We start with a 90-residue minibinder that rests two of its helices, plus a loop and the beginning of another helix, against an HTH iclR-type domain-containing protein. Every structure and outcome here is a computational prediction, and none comes from an assay.

The target sequence: MGSVYSRTKAAAHAHVQASGIKERLKDVVARLLRDGRKLTREEIAKEGGLKLASVCSVVNALIAQGDLKRAGTKRNPETGMQNELVSLA

The starting design: MARLRRLLRKSHKPIVARLAFSIKPEEGDFEAYERAYLRALRRSRSADEFADGVVDAFSEIGDFSEEARRRMRRDLRRLWRRKARRARRR

Co-folded model of the target and the binder:
């Protein structure tokens, strides 16, 4: 007894999980930046236990929405490059 | 050269994030930039080849201003030279 419900239920479940994960990522990022903190995308990923690719996507979206702002740069000691800091807007 | 290339591969994710996504506020295909960086690194034999190769490969994926390309090239040349010095100290 295969059913359309099984495929439909799986699709709905995957959609709900994806939405919840993205909302959770935004909450984690906002929490890490409270109290006037300024962090790089790399630092946010490390402190939040998040994939750097996901952090880059979420941070850029939040900047575009006006929820975060660019807050200067900081030298990464491993690469020697200036990495962008972000903070709550 | 193998040690230098390993050092530059080890740190590639934050480099890609810094260059491609922190300059442009848009969601992008991070894996495409990763592949472009690693491909250019594999072919590079000097700081100039590395910087030019990465900037050219990124420009095939995204649209970067002349100023952004110049800044990326400068940063990548410096990165290569820094890691080359580190590779020699061993």
């Amino acid at each position: 007894m295969g059913s359309v419900y099984s495929r439909t239920k799986a699709a709905a479940h995957a959609h709900v999980q994806a939405s919840g994960i993205k909302e959770r990522l935004k909450d984690v990022v906002a929490r890490l930046l409270r109290d006037g903190r300024k962090l790089t995308r790399e630092e946010i990923a490390k402190e939040g236990g998040l994939k750097l690719a996901s952090v880059c996507s979420v941070v850029n979206a939040l900047i575009a929405q006006g929820d975060l702002k660019r807050a200067g740069t900081k030298r990464n000691p491993e690469t020697g490059m200036q990495n962008e800091l972000v903070s709550l807007a | 050269m193998a040690r230098l290339r390993r050092l530059l591969r080890k740190s590639h994710k934050p480099i890609v994030a810094r260059l491609a996504f922190s300059i442009k506020p848009e969601e992008g295909d991070f894996e495409a930039y990763e592949r472009a960086y690693l491909r250019a690194l594999r072919r590079s034999r000097s700081a100039d080849e590395f910087a030019d190769g990465v900037v050219d490969a990124f420009s095939e994926i995204g649209d970067f201003s002349e100023e952004a390309r110049r800044r990326m090239r400068r940063d990548l040349r410096r990165l290569w030279r820094r890691k080359a010095r580190r590779a020699r100290r061993r």

The binder's helix 1 spans two parts of the target: a helical face carrying Glu42, Leu52, Cys56 and Asn60, and a stretch of strand and loop around Thr79 and Met81. The loop after helix 1 and the beginning of helix 2 lie along the helical face, while helix 4 follows the target from Arg75 to Met81. Each step is compared with the best design so far, which we call the reference.

We score Asp75Ala, in helix 4, and the predicted verdict is detrimental. The aspartate lies against the target's Met81, and alanine may be too short to do so. The variant cannot be placed reliably on the target, so that remains an inference.

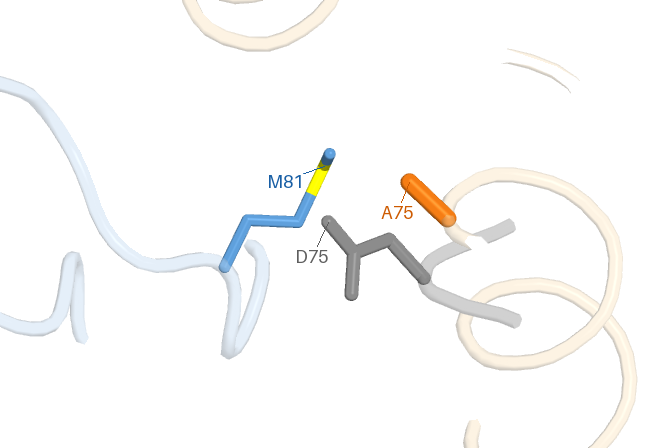
Asp75Ala beside the target's Met81, with the old side chain gray, the new one orange and target residues blue. In every panel, a dashed line is a polar contact in that particular model; a bond that most other predictions lack is treated as absent in the text.

Next we assess Pro14Tyr/Leu19Phe/Arg82Ala, and its predicted binding is weaker than the reference's. In helix 1, Pro14 meets target Glu42 and Leu19 meets target Met81, while Arg82 in helix 4 hydrogen-bonds to the backbone of target Pro77. The aromatic rings may crowd the interface, and alanine lacks arginine's side-chain donors, but no dependable arrangement emerges and the effects cannot be separated.

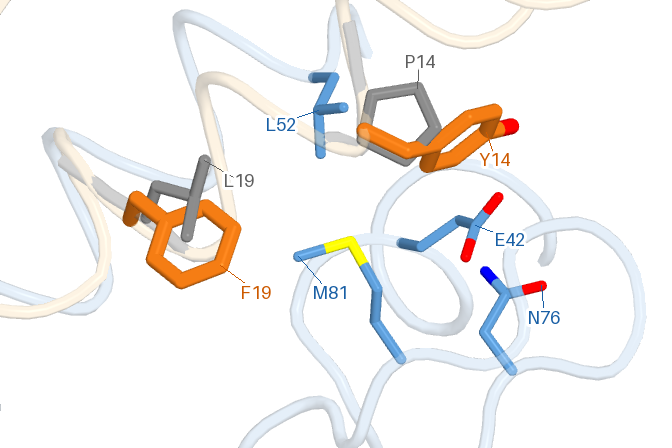
Pro14Tyr and Leu19Phe laid onto the earlier design's pose, with target Glu42, Leu52, Asn76 and Met81.

If we make Ser22Asn, the reference is expected to remain the better binder. Ser22, at the end of helix 1, touches target Glu84 and shares a backbone hydrogen bond with target Arg70. The larger amide may not fit there, though the variant's position is too uncertain to tell.

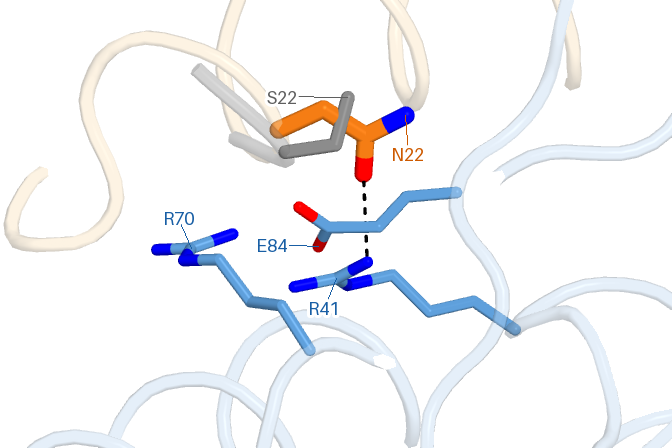
Ser22Asn with target Arg41, Arg70 and Glu84.

The Lys24Leu variant brings no predicted gain or loss, and the reference stays. Lysine and leucine alike only graze target Asn60 from the binder's loop, so the added hydrophobic surface probably has little to cover. Elsewhere, binder Arg82 gains a hydrogen bond to the backbone of target Thr79, while binder Glu27 loses its salt bridge to target Lys22 and binder Asp75 leaves target Met81.

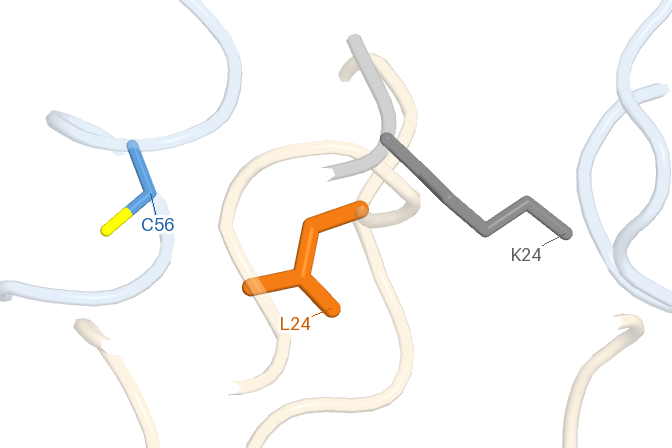
Lys24Leu with target Cys56, the old binder laid onto the new pose.

Following Lys13Met, in helix 1, computed affinity decreases. The lysine only brushes target Leu52, and the variant has no trustworthy placement, so the contacts do not explain this result.

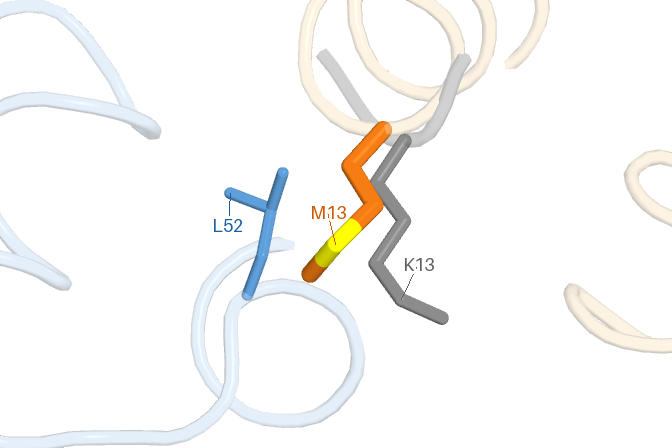
Lys13Met laid onto the earlier design's pose, with target Leu52.

The Leu19Gln mutation reduces predicted affinity. Leucine gives the target's Met81 a nonpolar partner, and a polar amide plausibly suits that greasy side chain less well. Where the glutamine would sit is unresolved.

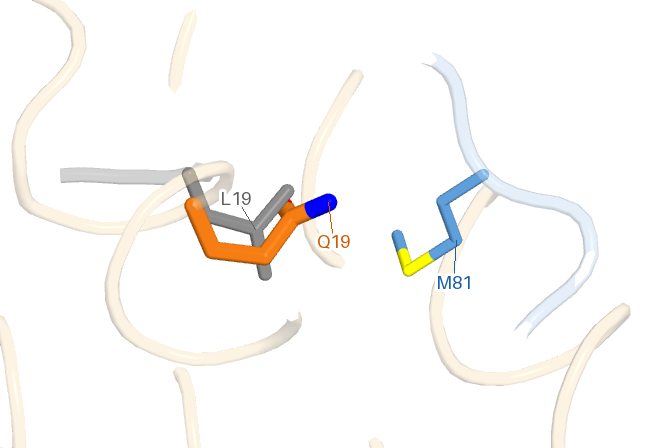
Leu19Gln with target Met81.

We score Ala17Leu/Glu27Ala/Asp75Arg, and the computed verdict is unfavorable. In the reference, the binder's Ala17 sits against target Leu52, its Glu27 pairs with target Lys22 and touches target Ser57, and its Asp75 meets target Met81. The mutations add bulk in helix 1, remove a loop charge and reverse a charge in helix 4. Any could contribute, and the variant settles into no clear binding mode.

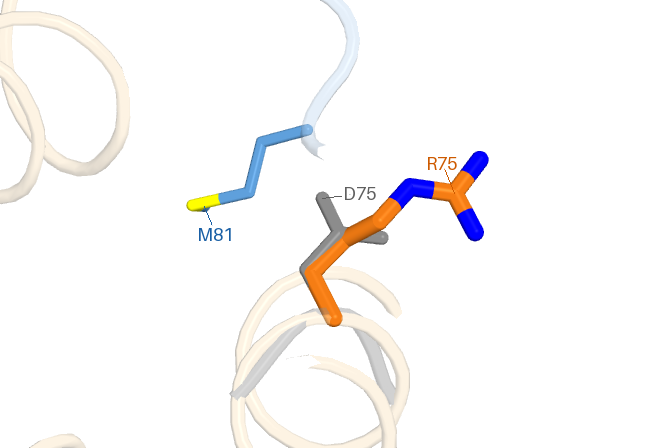
Asp75Arg laid onto the earlier design's pose, with target Met81.

Now we assess Arg18Asn, in helix 1, and its predicted binding is far stronger than the reference's. Arginine hydrogen-bonds to the backbone of target Gln82 and leans on that residue and target Asn83. Asparagine keeps the hydrogen bond and the Asn83 contact with a much shorter, neutral side chain. Binder Phe21 also gains a backbone hydrogen bond to target Arg41, and binder Arg86 a salt bridge to target Glu78, suggesting that the whole binder seats better. This variant becomes the reference.

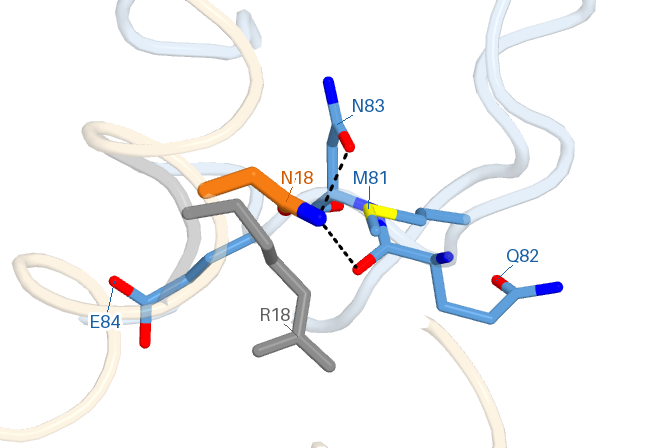
Arg18Asn with target Met81, Gln82, Asn83 and Glu84.

If we add Ser11Leu, the reference is predicted to be outperformed. Serine at this helix 1 position has no steady partner, whereas leucine reaches Thr79 in the target's loop, perhaps covering its methyl group. The gain comes even though binder Ile15 slips away from target Thr79 and Met81, and binder Asn18 loses its hydrogen bond. We carry Leu11 forward alongside Asn18.

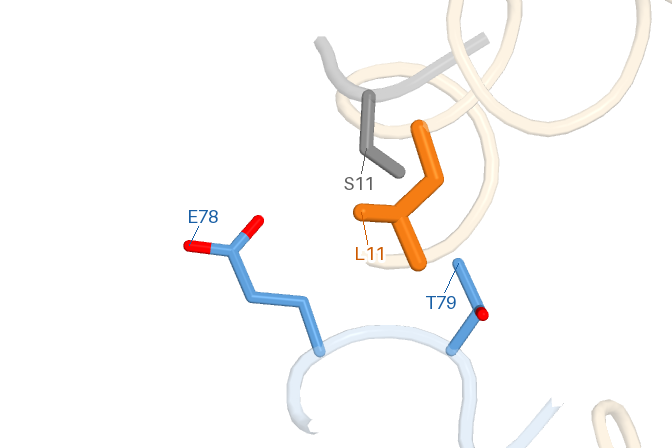
Ser11Leu with target Glu78 and Thr79.

The Pro25Leu variant is one to drop, with far worse predicted binding. This loop proline rests on target Asn60, while leucine instead meets target Cys56 and makes a backbone hydrogen bond to target Ser57. Binder Ile15 and Arg82 regain target Met81 and Gly80 respectively, but binder Phe30 loses target Cys56, and binder Asp75 and Leu79 both lose Met81. Proline's rigid ring may hold the loop in a shape that supports the wider interface.

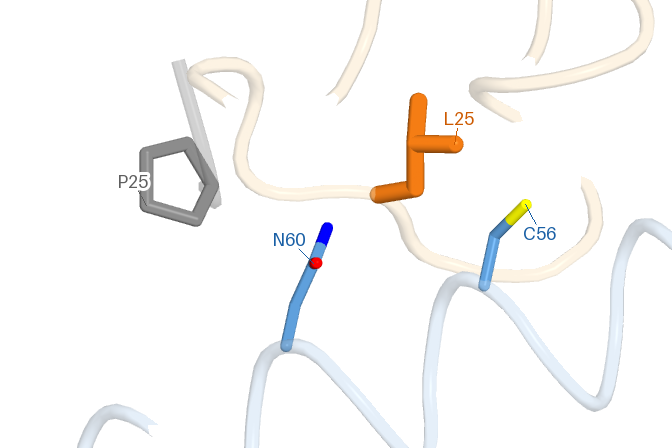
Pro25Leu with target Cys56 and Asn60, the old binder laid onto the new pose.

With Ala17Gly, modelled affinity falls. Alanine's methyl group sits against target Leu52, whereas glycine merely skims target Cys56, and binder Leu79 loses target Met81. Removing that small nonpolar contact probably matters, and glycine may also loosen helix 1.

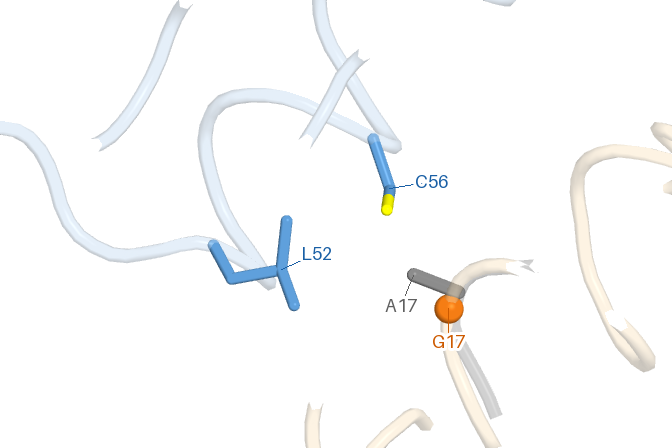
Ala17Gly with target Leu52 and Cys56.

The Lys24Pro mutation is neutral for predicted affinity and is not kept at this step. Proline gives up lysine's faint touch on target Asn60. Binder Ala20 picks up target Arg41 and a backbone hydrogen bond to Asn60, and binder Ile15 regains target Met81. Meanwhile, the binder's Leu11, Asp75 and Arg82 part from the target's Thr79, Met81 and like-charged Arg75 respectively. These shifts appear to cancel.

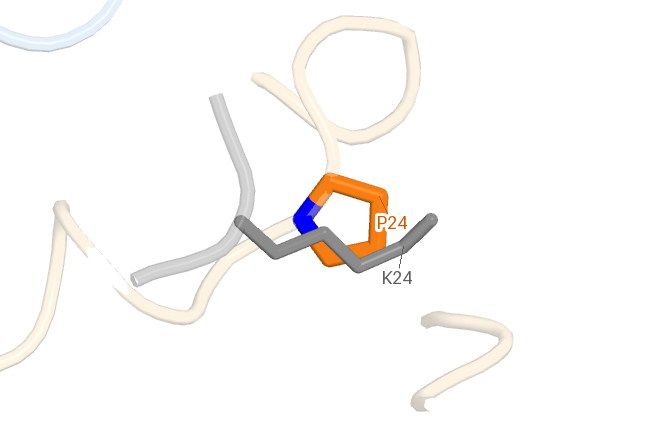
Lys24Pro, the old binder laid onto the new pose, with no target residue near enough to draw.

We score Glu26Asp, and the predicted effect is inconsequential, so the reference stands. Neither acid holds a lasting contact with the target from this loop position, which fits a shorter side chain of the same charge making little difference.

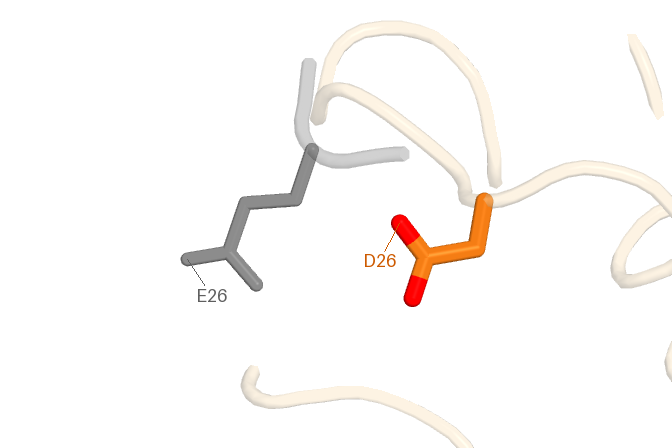
Glu26Asp, the old binder laid onto the new pose, with no target residue close enough to show.

We turn to Ala17Trp/Phe21Ser/Glu27Met, whose computed binding is far weaker than the reference's. Tryptophan still meets target Leu52, and methionine reaches target Ala53 where the glutamate now has no steady partner. Serine, however, replaces phenylalanine's packing against target Cys56 and its backbone hydrogen bond to target Arg41 with glancing contacts. Binder Pro14 and Ile15 gain packing around target Thr79, while binder Leu11, Phe30 and Asp75 lose some of theirs. The missing phenyl ring is a plausible cause, but so is tryptophan's bulk.

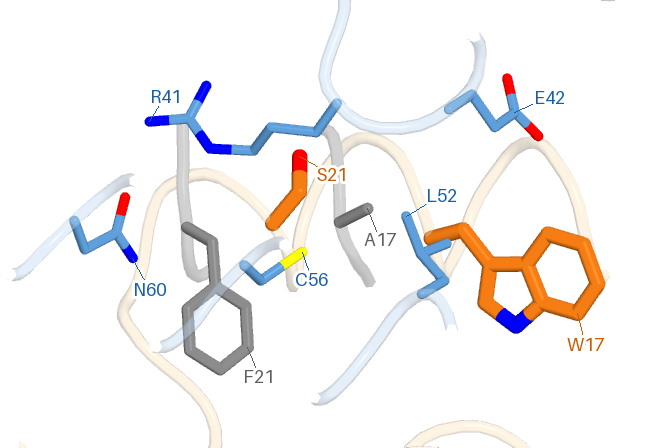
Phe21Ser and Ala17Trp with target Arg41, Glu42, Leu52, Cys56 and Asn60.

If we make Ile15Val/Lys24Pro/Glu26Gly, the variant is expected to bind better than the reference. Valine in helix 1 settles against target Met81, which isoleucine only grazes. In the loop, proline trades lysine's light touch on target Asn60 for one on target Arg70, and glycine makes a backbone hydrogen bond to Asn60 where the glutamate is unengaged. Glycine's flexibility may let the backbone approach. Lys24Pro alone is neutral, which points toward the other mutations or the combination without singling one out. All three join the reference.

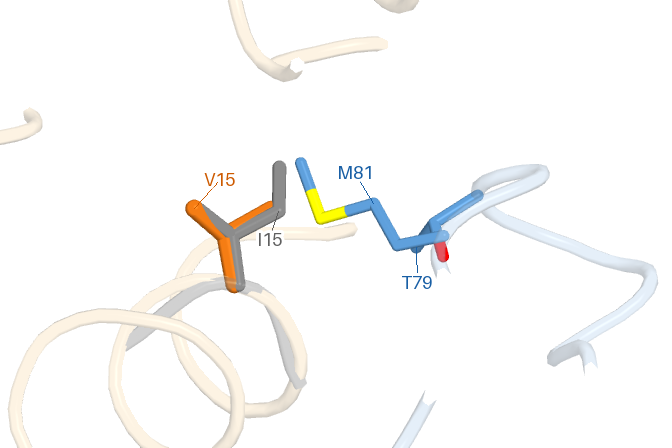
Ile15Val with target Thr79 and Met81.

The Asp75Phe variant is set aside, since it is predicted to bind worse. Phenylalanine touches target Met81 as aspartate does, but binder Val15 and Leu79 both lose their hold on that methionine. The large ring seems to make its contact at its neighbors' expense.

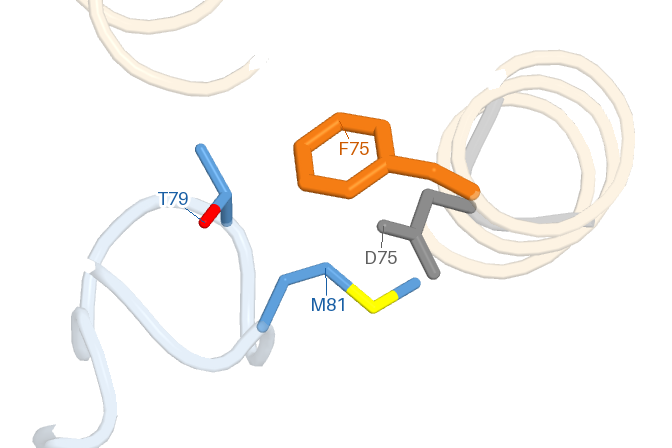
Asp75Phe with target Thr79 and Met81.

Following Lys13Ser/Leu79Tyr/Arg82Thr, predicted affinity drops sharply. In the reference, the binder's Lys13 brushes target Leu52, its Leu79 covers target Thr79 and Met81, and its Arg82 hydrogen-bonds to the backbone of target Pro77. Tyrosine may be too large and threonine too short, but the variant has no reliable bound structure, and we cannot divide the loss among the mutations.

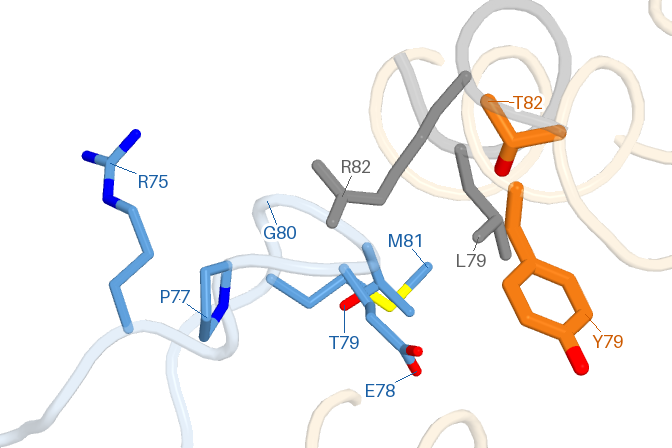
Leu79Tyr and Arg82Thr with target Arg75, Pro77, Glu78, Thr79, Gly80 and Met81.

The best design overall carries Ser11Leu/Ile15Val/Arg18Asn/Lys24Pro/Glu26Gly. It is predicted to bind far better than the start, and its interface is modelled with confidence.

Its sequence: MARLRRLLRKLHKPVVANLAFSIPPGEGDFEAYERAYLRALRRSRSADEFADGVVDAFSEIGDFSEEARRRMRRDLRRLWRRKARRARRR

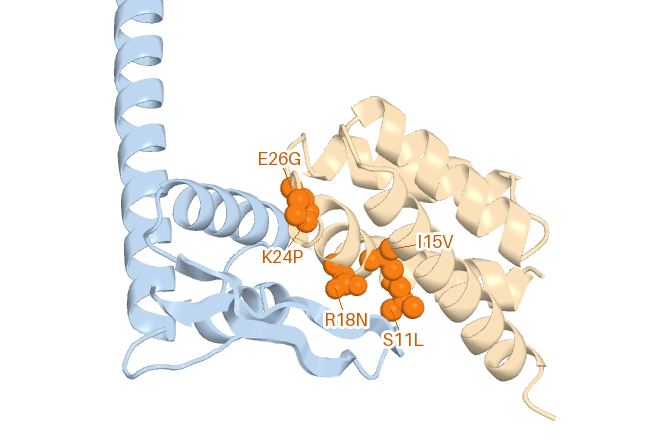
The whole final complex, with the target pale blue, the binder pale orange and the side chains that differ from the start as orange spheres.

So what does this target want? Around its Thr79 and Met81, the predictions favor medium-sized aliphatic side chains: the binder's Leu11, Val15, Leu19 and Leu79. Beside them, binder position 18 prefers compact, neutral asparagine to arginine, the largest predicted gain from a single mutation, and position 75 prefers aspartate to either alanine or phenylalanine. The binder's Arg82 and Lys83 offer long hydrogen-bond donors to the backbone of target Pro77 and Glu78, although neither is tested alone.

On the target's helical face, the favored binder puts Pro14 against Glu42, a small Ala17 against Leu52, and the rings of Phe21 and Phe30 against Cys56. It keeps its small, polar Ser22 by target Arg41 and Arg70, and its loop combines a rigid Pro25 with a Gly26 that bonds to target Asn60. Binder position 24 tolerates both leucine and proline.

The predictions advise against glycine at binder position 17, glutamine at 19, asparagine at 22, leucine at 25 and, for unclear reasons, methionine at 13. They also urge caution with bulk at the interface, since every variant that introduces an aromatic ring, alone or with other mutations, is predicted to bind worse.